Mutations in a minibinder against a glycosyl-hydrolase 97 domain-containing protein

The surface covered by the binder combined hydrophobic side chains from a helix and neighbouring strands with exposed loop backbone and scattered charges. It belonged to a glycosyl-hydrolase 97 C-terminal oligomerisation domain-containing protein from a Bacteroidota bacterium.

Target sequence, possibly a single domain: MDYTPGGYSNNTYDHLTTYGFELALTVILETGIMHHADTPGQTLGLPPYAVDFLKNVPVVWEETKFLAGYPGKDVVIARKNGKRWYIAGVNGENMEKELSIDLARLGTVPANIVLIIDGDGPRDLQSTEISPVDGKLNIRLQPYGGFTGSWE

Starting 67-residue binder: SKEDEAIIQKMARHIEGQVEYFEKNKINEDERMALRVLAEILKRRLKAQGAHPEFIERLDKILEKLQ

A model of the two together, with the target as the first chain:
């Protein structure tokens, strides 16, 4: 009798993307997950700061800067609309990853960044303010995770 | 999972639309690079999860256009 109880339930983190990854794509792509966030059943699971972000993220960009990335591993870009910059990145690997993203390439370095990033699980988010250190934004990403940030 | 696969298929459709737009219009090189890296990320994920070959072929066509 071949019975494998419980062991396979420990694979709850075998998912293709996190919410942080999906939010990041609203900056990297056009608003590819907007329809999901605008649907009542879909937005009910999102925290207020994530709903606010989705309602305000631009669909038209005046500047785009590729900041970091290797094919198949990770990508980070920054985009500008009006006075506001947005930064977003995704981790394409099945391991936690640290990135040190040089913001000096944007011409100015913000004092503070409003960040939305993955929480403890793939469907969890958190929001915080972070200050760059020596012109660099230091981010720890979950496996297959992502982040967004913004400033003026 | 089935939900995750559907989400990635939606992402691929959006990339296709942007690539088709860029084929007819001036493309920003930073955006071209970002789309290429992202498409490679999605392709690796779908391969690792054993996704249906049609979705892999879709991303390969995208990558071919992005060089």
């Amino acid at each position: 009798m071949d019975y494998t109880p419980g062991g396979y339930s420990n694979n709850t983190y075998d998912h293709l993307t996190t919410y942080g990854f999906e939010l990041a794509l609203t900056v990297i792509l056009e608003t590819g997950i907007m329809h999901h966030a605008d649907t009542p059943g879909q937005t009910l699971g999102l925290p207020p700061y994530a709903v606010d972000f989705l309602k305000n993220v631009p669909v038209v960009w005046e500047e785009t800067k590729f900041l970091a990335g290797y094919p198949g591993k990770d990508v980070v870009i920054a985009r500008k609309n009006g006075k506001r910059w947005y930064i977003a990145g995704v981790n394409g690997e099945n391991m936690e990853k640290e990135l040190s993203i040089d913001l000096a390439r944007l011409g100015t370095v913000p004092a503070n960044i409003v960040l939305i990033i993955d929480g403890d699980g793939p469907r969890d988010l958190q929001s915080t303010e972070i200050s760059p250190v020596d012109g660099k934004l230091n981010i720890r990403l979950q496996p297959y995770g992502g982040f967004t940030g913004s400033w003026e | 999972s089935k939900e995750d696969e559907a989400i990635i298929q939606k992402m691929a459709r959006h990339i296709e639309g942007q690539v088709e737009y860029f084929e007819k219009n001036k493309i920003n090189e930073d955006e071209r690079m970002a789309l290429r890296v992202l498409a490679e990320i999605l392709k690796r994920r779908l391969k690792a999860q054993g996704a249906h070959p049609e979705f892999i072929e879709r991303l390969d066509k995208i990558l071919e256009k992005l060089q």

The binder's first helix lay along target L16, F21, L25 and L29, while its second crossed F66 and the loop around P71. All structures and effects on binding were computed rather than measured, with a model scoring each interface. Each round mutated the best design so far, the incumbent, and was compared with it.

1. M33R and V37Q, in the second helix, were together predicted to strengthen binding and were kept. Position 33 still rested on target F66. Glutamine 37 preserved valine's contacts with target F66, Y70, P71 and V75 and added a hydrogen bond to the G69 backbone. That bond may have helped, although neither mutation was tested alone.

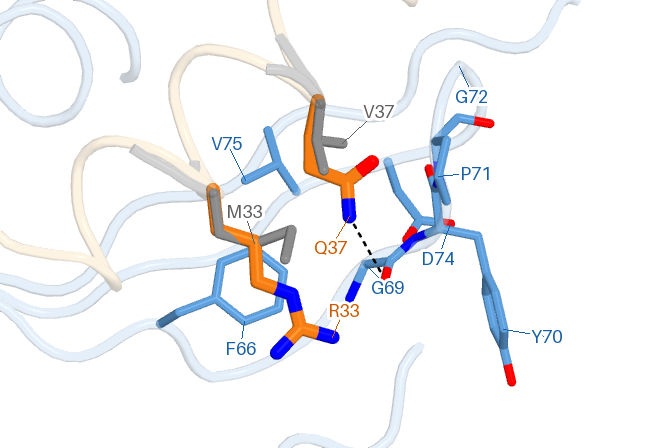
V37Q and M33R near target F66, G69 and P71, with old side chains gray, new ones orange and target residues blue. Here and below, any dashes link polar atoms that lie close in one sampled model; the text goes by what most predictions agree on, which may be fewer bonds.

2. Q18F and I41Y sharply decreased predicted affinity and were discarded. In the first helix, Q18 had touched target L29 and E30; in the second, I41 had fitted against target F21, G72 to D74, and G92. The variant could not be placed reliably. Either aromatic ring may have been too bulky.

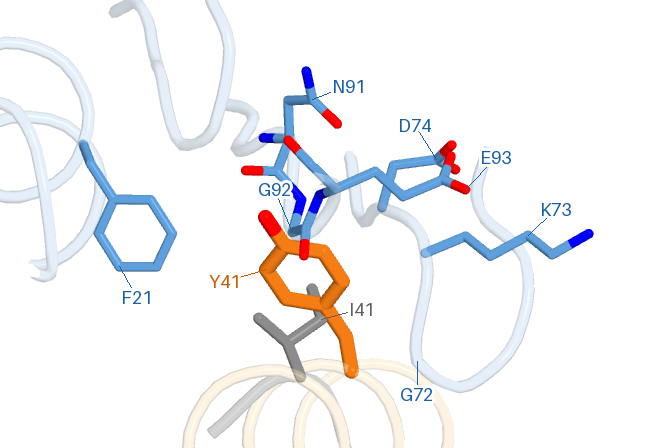
I41Y laid onto the earlier pose, near target F21, G72 and G92.

3. A34D was computed to be highly unfavorable and was rejected. This second-helix alanine had sat against target I77, and no dependable pose emerged with aspartate. Burying a carboxylate beside a hydrophobic strand residue probably cost too much in lost hydration.

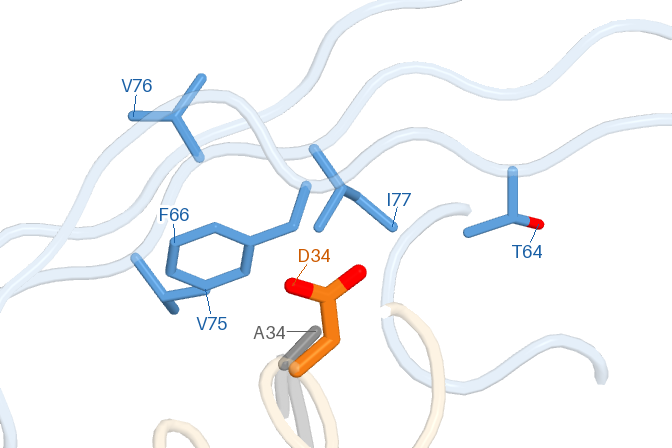
A34D laid onto the earlier pose, near target F66, V75 and I77.

4. A48I left predicted affinity essentially unchanged, so the incumbent stayed. Neither side chain at this second-helix position contacted the target consistently, suggesting that the added bulk had little to bury. Elsewhere, binder E3 gained contact with target Y13.

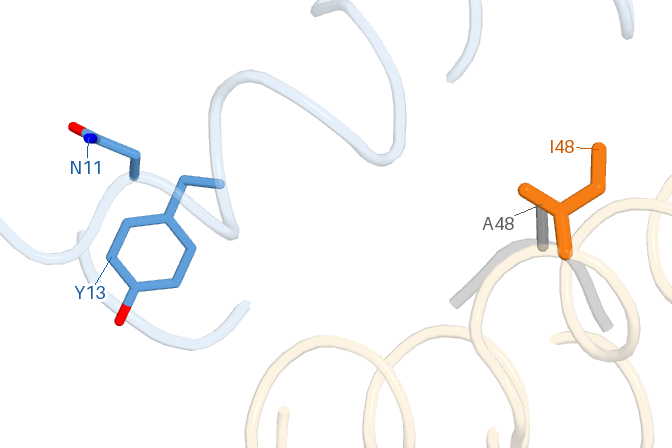
A48I with target N11 and Y13.

5. Q18I was predicted to boost binding greatly and was adopted. Glutamine had lain against target L29 and E30, whereas isoleucine only grazed L29, so local packing did not explain the gain. The binder shifted: its D4 and I8 left target L16, its I7 met target H15, and its K10 and H14 formed a salt bridge and a hydrogen bond, respectively, with target E22. The benefit plausibly came from this reseating of the first helix.

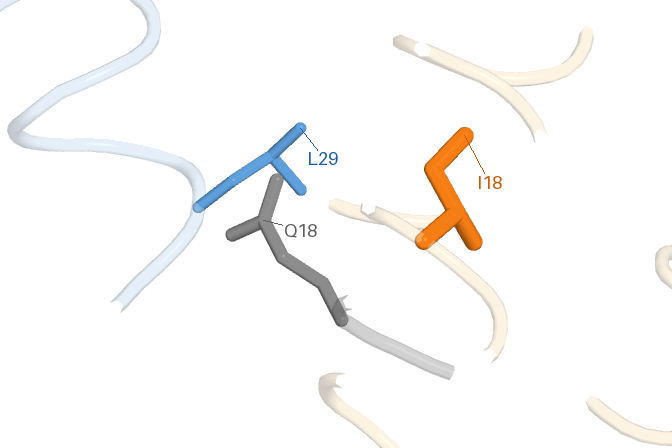
Q18I beside target L29, with the old binder laid onto the new pose.

6. H14F, L35F and I41M were far inferior by the score and were dropped. Binder H14 had bonded to target E22 and touched L25, binder L35 had skimmed target I28 and L29, and binder I41 had rested on the target loops. The new pose was uncertain. Phenylalanine cannot replace histidine's hydrogen bond, but the other mutations may also have contributed.

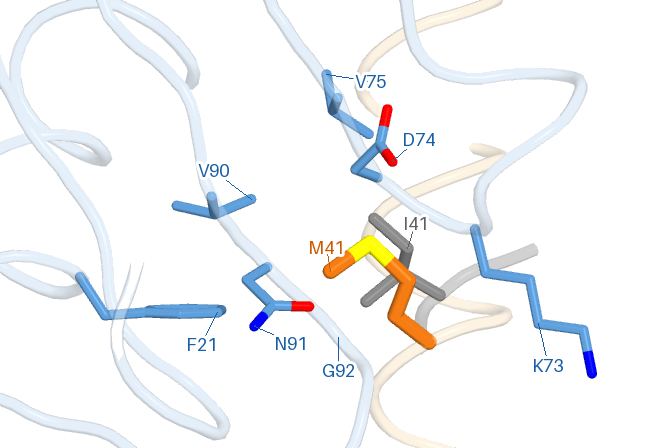
I41M near target F21, K73, D74 and G92.

7. E31L and R45Q, both in the second helix, were predicted to weaken binding severely and were not kept. Leucine 31 gave up the salt bridge to target R79 and made only marginal contacts. Glutamine 45 remained against target Y144 but lacked arginine's hydrogen bond to the target H15 backbone. Binder N25 also lost its bond to target E30. These polar losses offered a likely explanation.

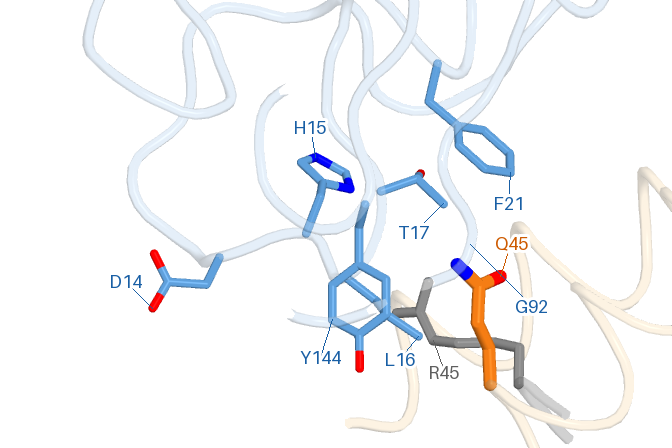
R45Q near target H15, L16 and Y144.

8. K10R, H14Y and Q37F increased predicted affinity and gave a new incumbent. Arginine 10 kept the salt bridge to target E22, added hydrogen bonds to N11 and T17, and touched L16. Tyrosine 14 bonded to target T17 and E22 while lying against F21 and L25, suiting a site with both polar and hydrophobic parts. Phenylalanine 37 covered target F66, G69, Y70, P71 and V75, a largely nonpolar patch. The individual contributions were not separated.

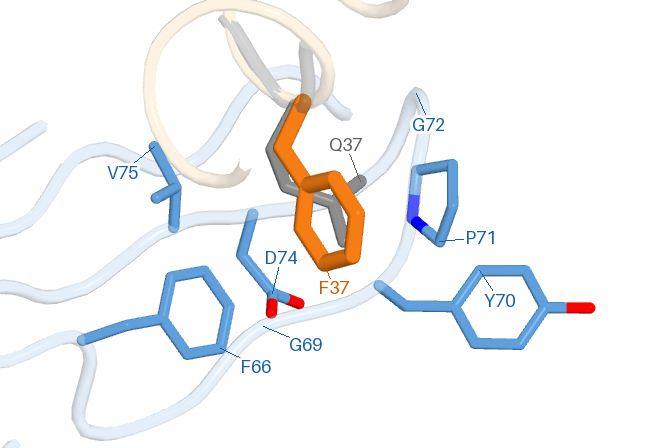
Q37F near target F66, Y70, P71 and V75.

9. A6Q, R33L and R45Q were predicted to diminish binding greatly and were set aside. Position 6, early in the first helix, lost contact with target N10 and Y13, while leucine 33 still met target F66. The pose shifted, and both position 45 and binder E3 lost their hydrogen bonds to target H15. R45Q had now featured in two large declines, which suggested, without proving, that the arginine mattered.

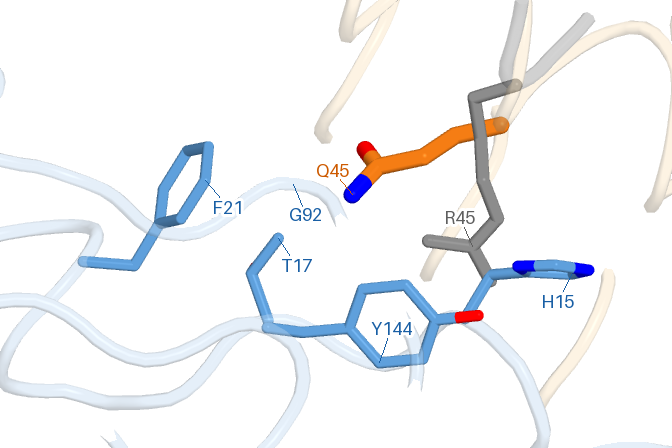
R45Q near target H15, T17 and Y144.

10. R13Q was computed to be roughly neutral and was not carried forward. This first-helix arginine had leaned on target I33, which glutamine scarcely reached. Binder R10 also lost its bond to target N11, and binder Y14 its packing against target T17, so these contacts appeared dispensable.

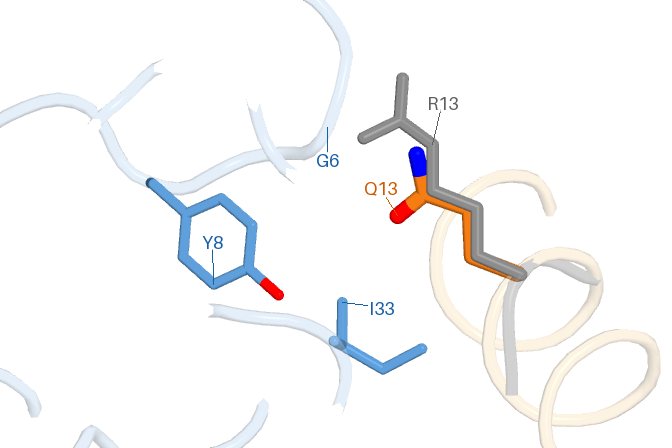
R13Q with target G6, Y8 and I33.

11. A6S and E40I were inferior by the score, and the incumbent stood. Serine 6 lost alanine's contacts with target N10 and Y13, while isoleucine 40, in the second helix, kept target P71 and added G72. The binder moved, and its E3 parted from target Y13 and H15. Losses near its amino terminus may have outweighed the added packing.

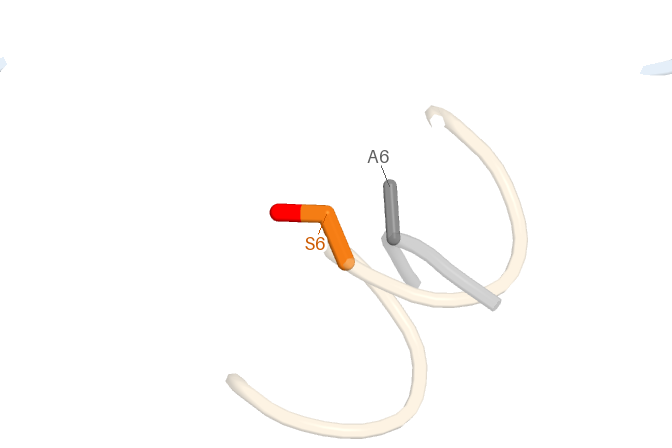
A6S with the old binder laid onto the new pose and no target residue close enough to draw.

12. With E3W and A6M, predicted affinity decreased, and both were rejected. Tryptophan 3 touched target T12 in place of glutamate's packing against Y13 and bonds to H15. Methionine 6 met target L16 instead of N10 and Y13, and binder R10 lost target N11 and L16. Together, the larger hydrophobic residues seemed to disrupt a mostly polar network.

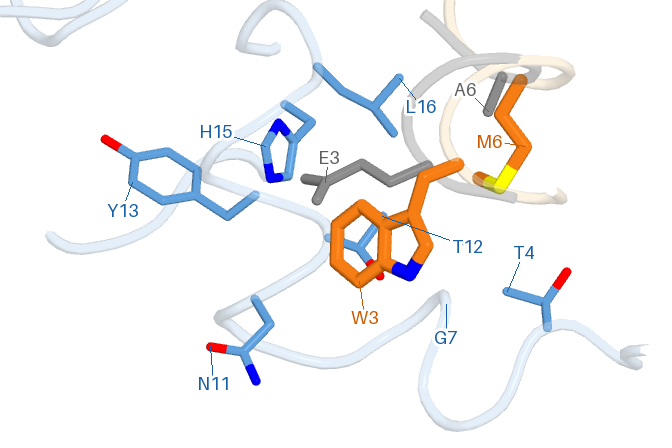
E3W and A6M near target T12, Y13, H15 and L16.

13. F37Y was predicted to weaken binding, so phenylalanine was retained. Tyrosine touched the same target residues, leaving no obvious local cause. Farther away, binder E3 lost its bonds to target H15 and binder A6 left target Y13, although binder R44 gained target G72. Accommodating the hydroxyl may have disturbed the wider fit.

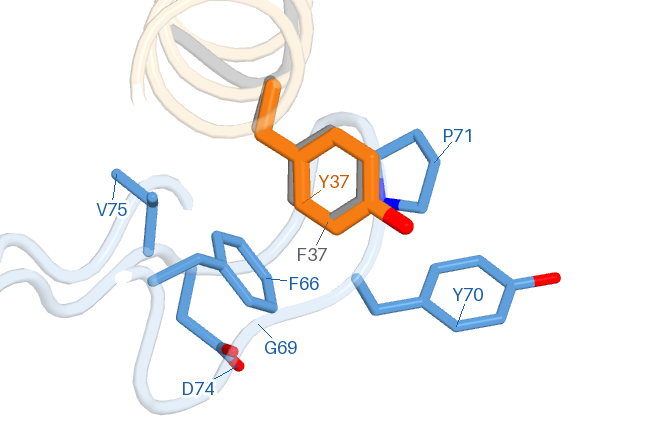
F37Y near target F66, Y70, P71 and V75.

14. D30L was computed to be strongly unfavorable and was discarded. Near the start of the second helix, aspartate had lain along target T64 to F66, bonded to the F66 backbone and paired with R105. Leucine can make neither polar interaction, which probably explained why no credible pose was found.

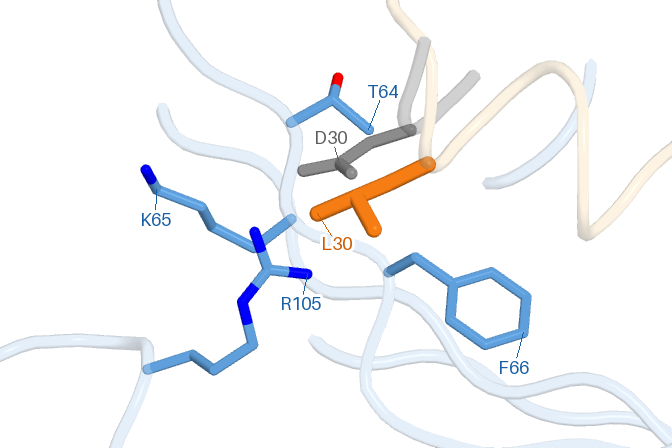
D30L laid onto the earlier pose, near target T64, K65, F66 and R105.

15. Y14K and G17A lowered predicted affinity steeply and were dropped. Lysine 14 retained only target L25, losing F21 and the bonds to T17 and E22. Alanine 17 lacked even glycine's faint contact with target L29. The pose shifted, and binder E3 again lost its bonds to target H15. Removal of the tyrosine seemed the likelier cause, though it was not isolated.

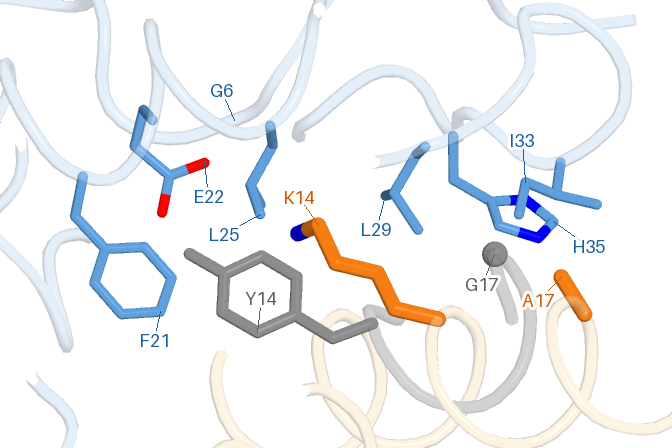
Y14K and G17A near target F21, E22, L25 and L29.

16. E31Q and I41K were far inferior by the score and were rejected. Binder E31 had paired with target R79, and binder I41 had nestled against target G72 to D74 and G92. The variant had no reliable pose. Neutralizing the glutamate, placing a charge in a packed site, or both could have been responsible.

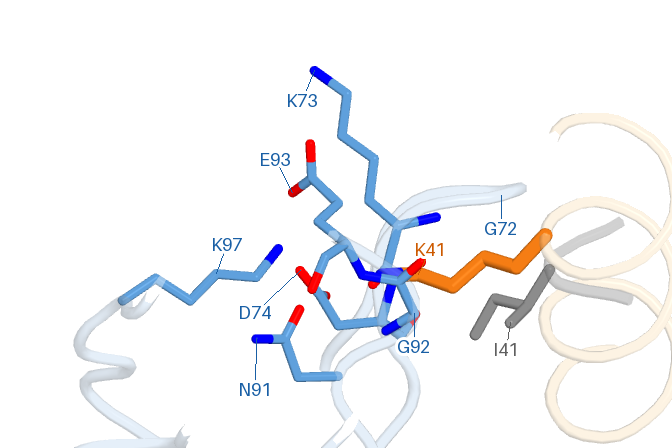
I41K laid onto the earlier pose, near target G72, K73, D74 and G92.

The best design was that of round 8. It carried K10R, H14Y, Q18I, M33R and V37F relative to the start, and its predicted affinity was far higher.

Final sequence: SKEDEAIIQRMARYIEGIVEYFEKNKINEDERRALRFLAEILKRRLKAQGAHPEFIERLDKILEKLQ

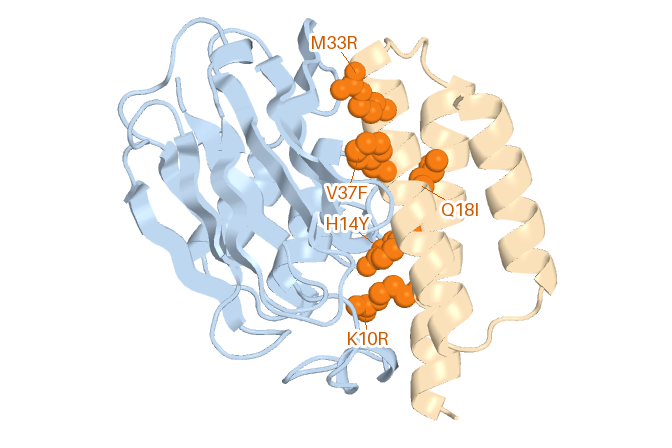
The final complex, with the target pale blue, the binder pale orange and side chains that differ from the start as orange spheres.

On the binder's first helix, the predictions favored arginine at 10 and tyrosine at 14, bonding to target T17 and E22, with the ring covering F21 and L25. Isoleucine at 18, beside target L29, was much preferred to glutamine. Glutamate at 3 and a small alanine at 6 appeared to suit the target stretch from N10 to H15.

On the second helix, they favored acids at 30 and 31 for target R105 and R79, alanine over aspartate at 34, and phenylalanine over tyrosine at 37 on the target F66 patch. Isoleucine at 41 against the target loops and arginine at 45 reaching the target H15 backbone were supported only by combined mutations. Positions 13 and 48 tolerated the changes tried. The predictions argued against removing polar anchors or putting charge, and possibly extra bulk, into closely packed sites.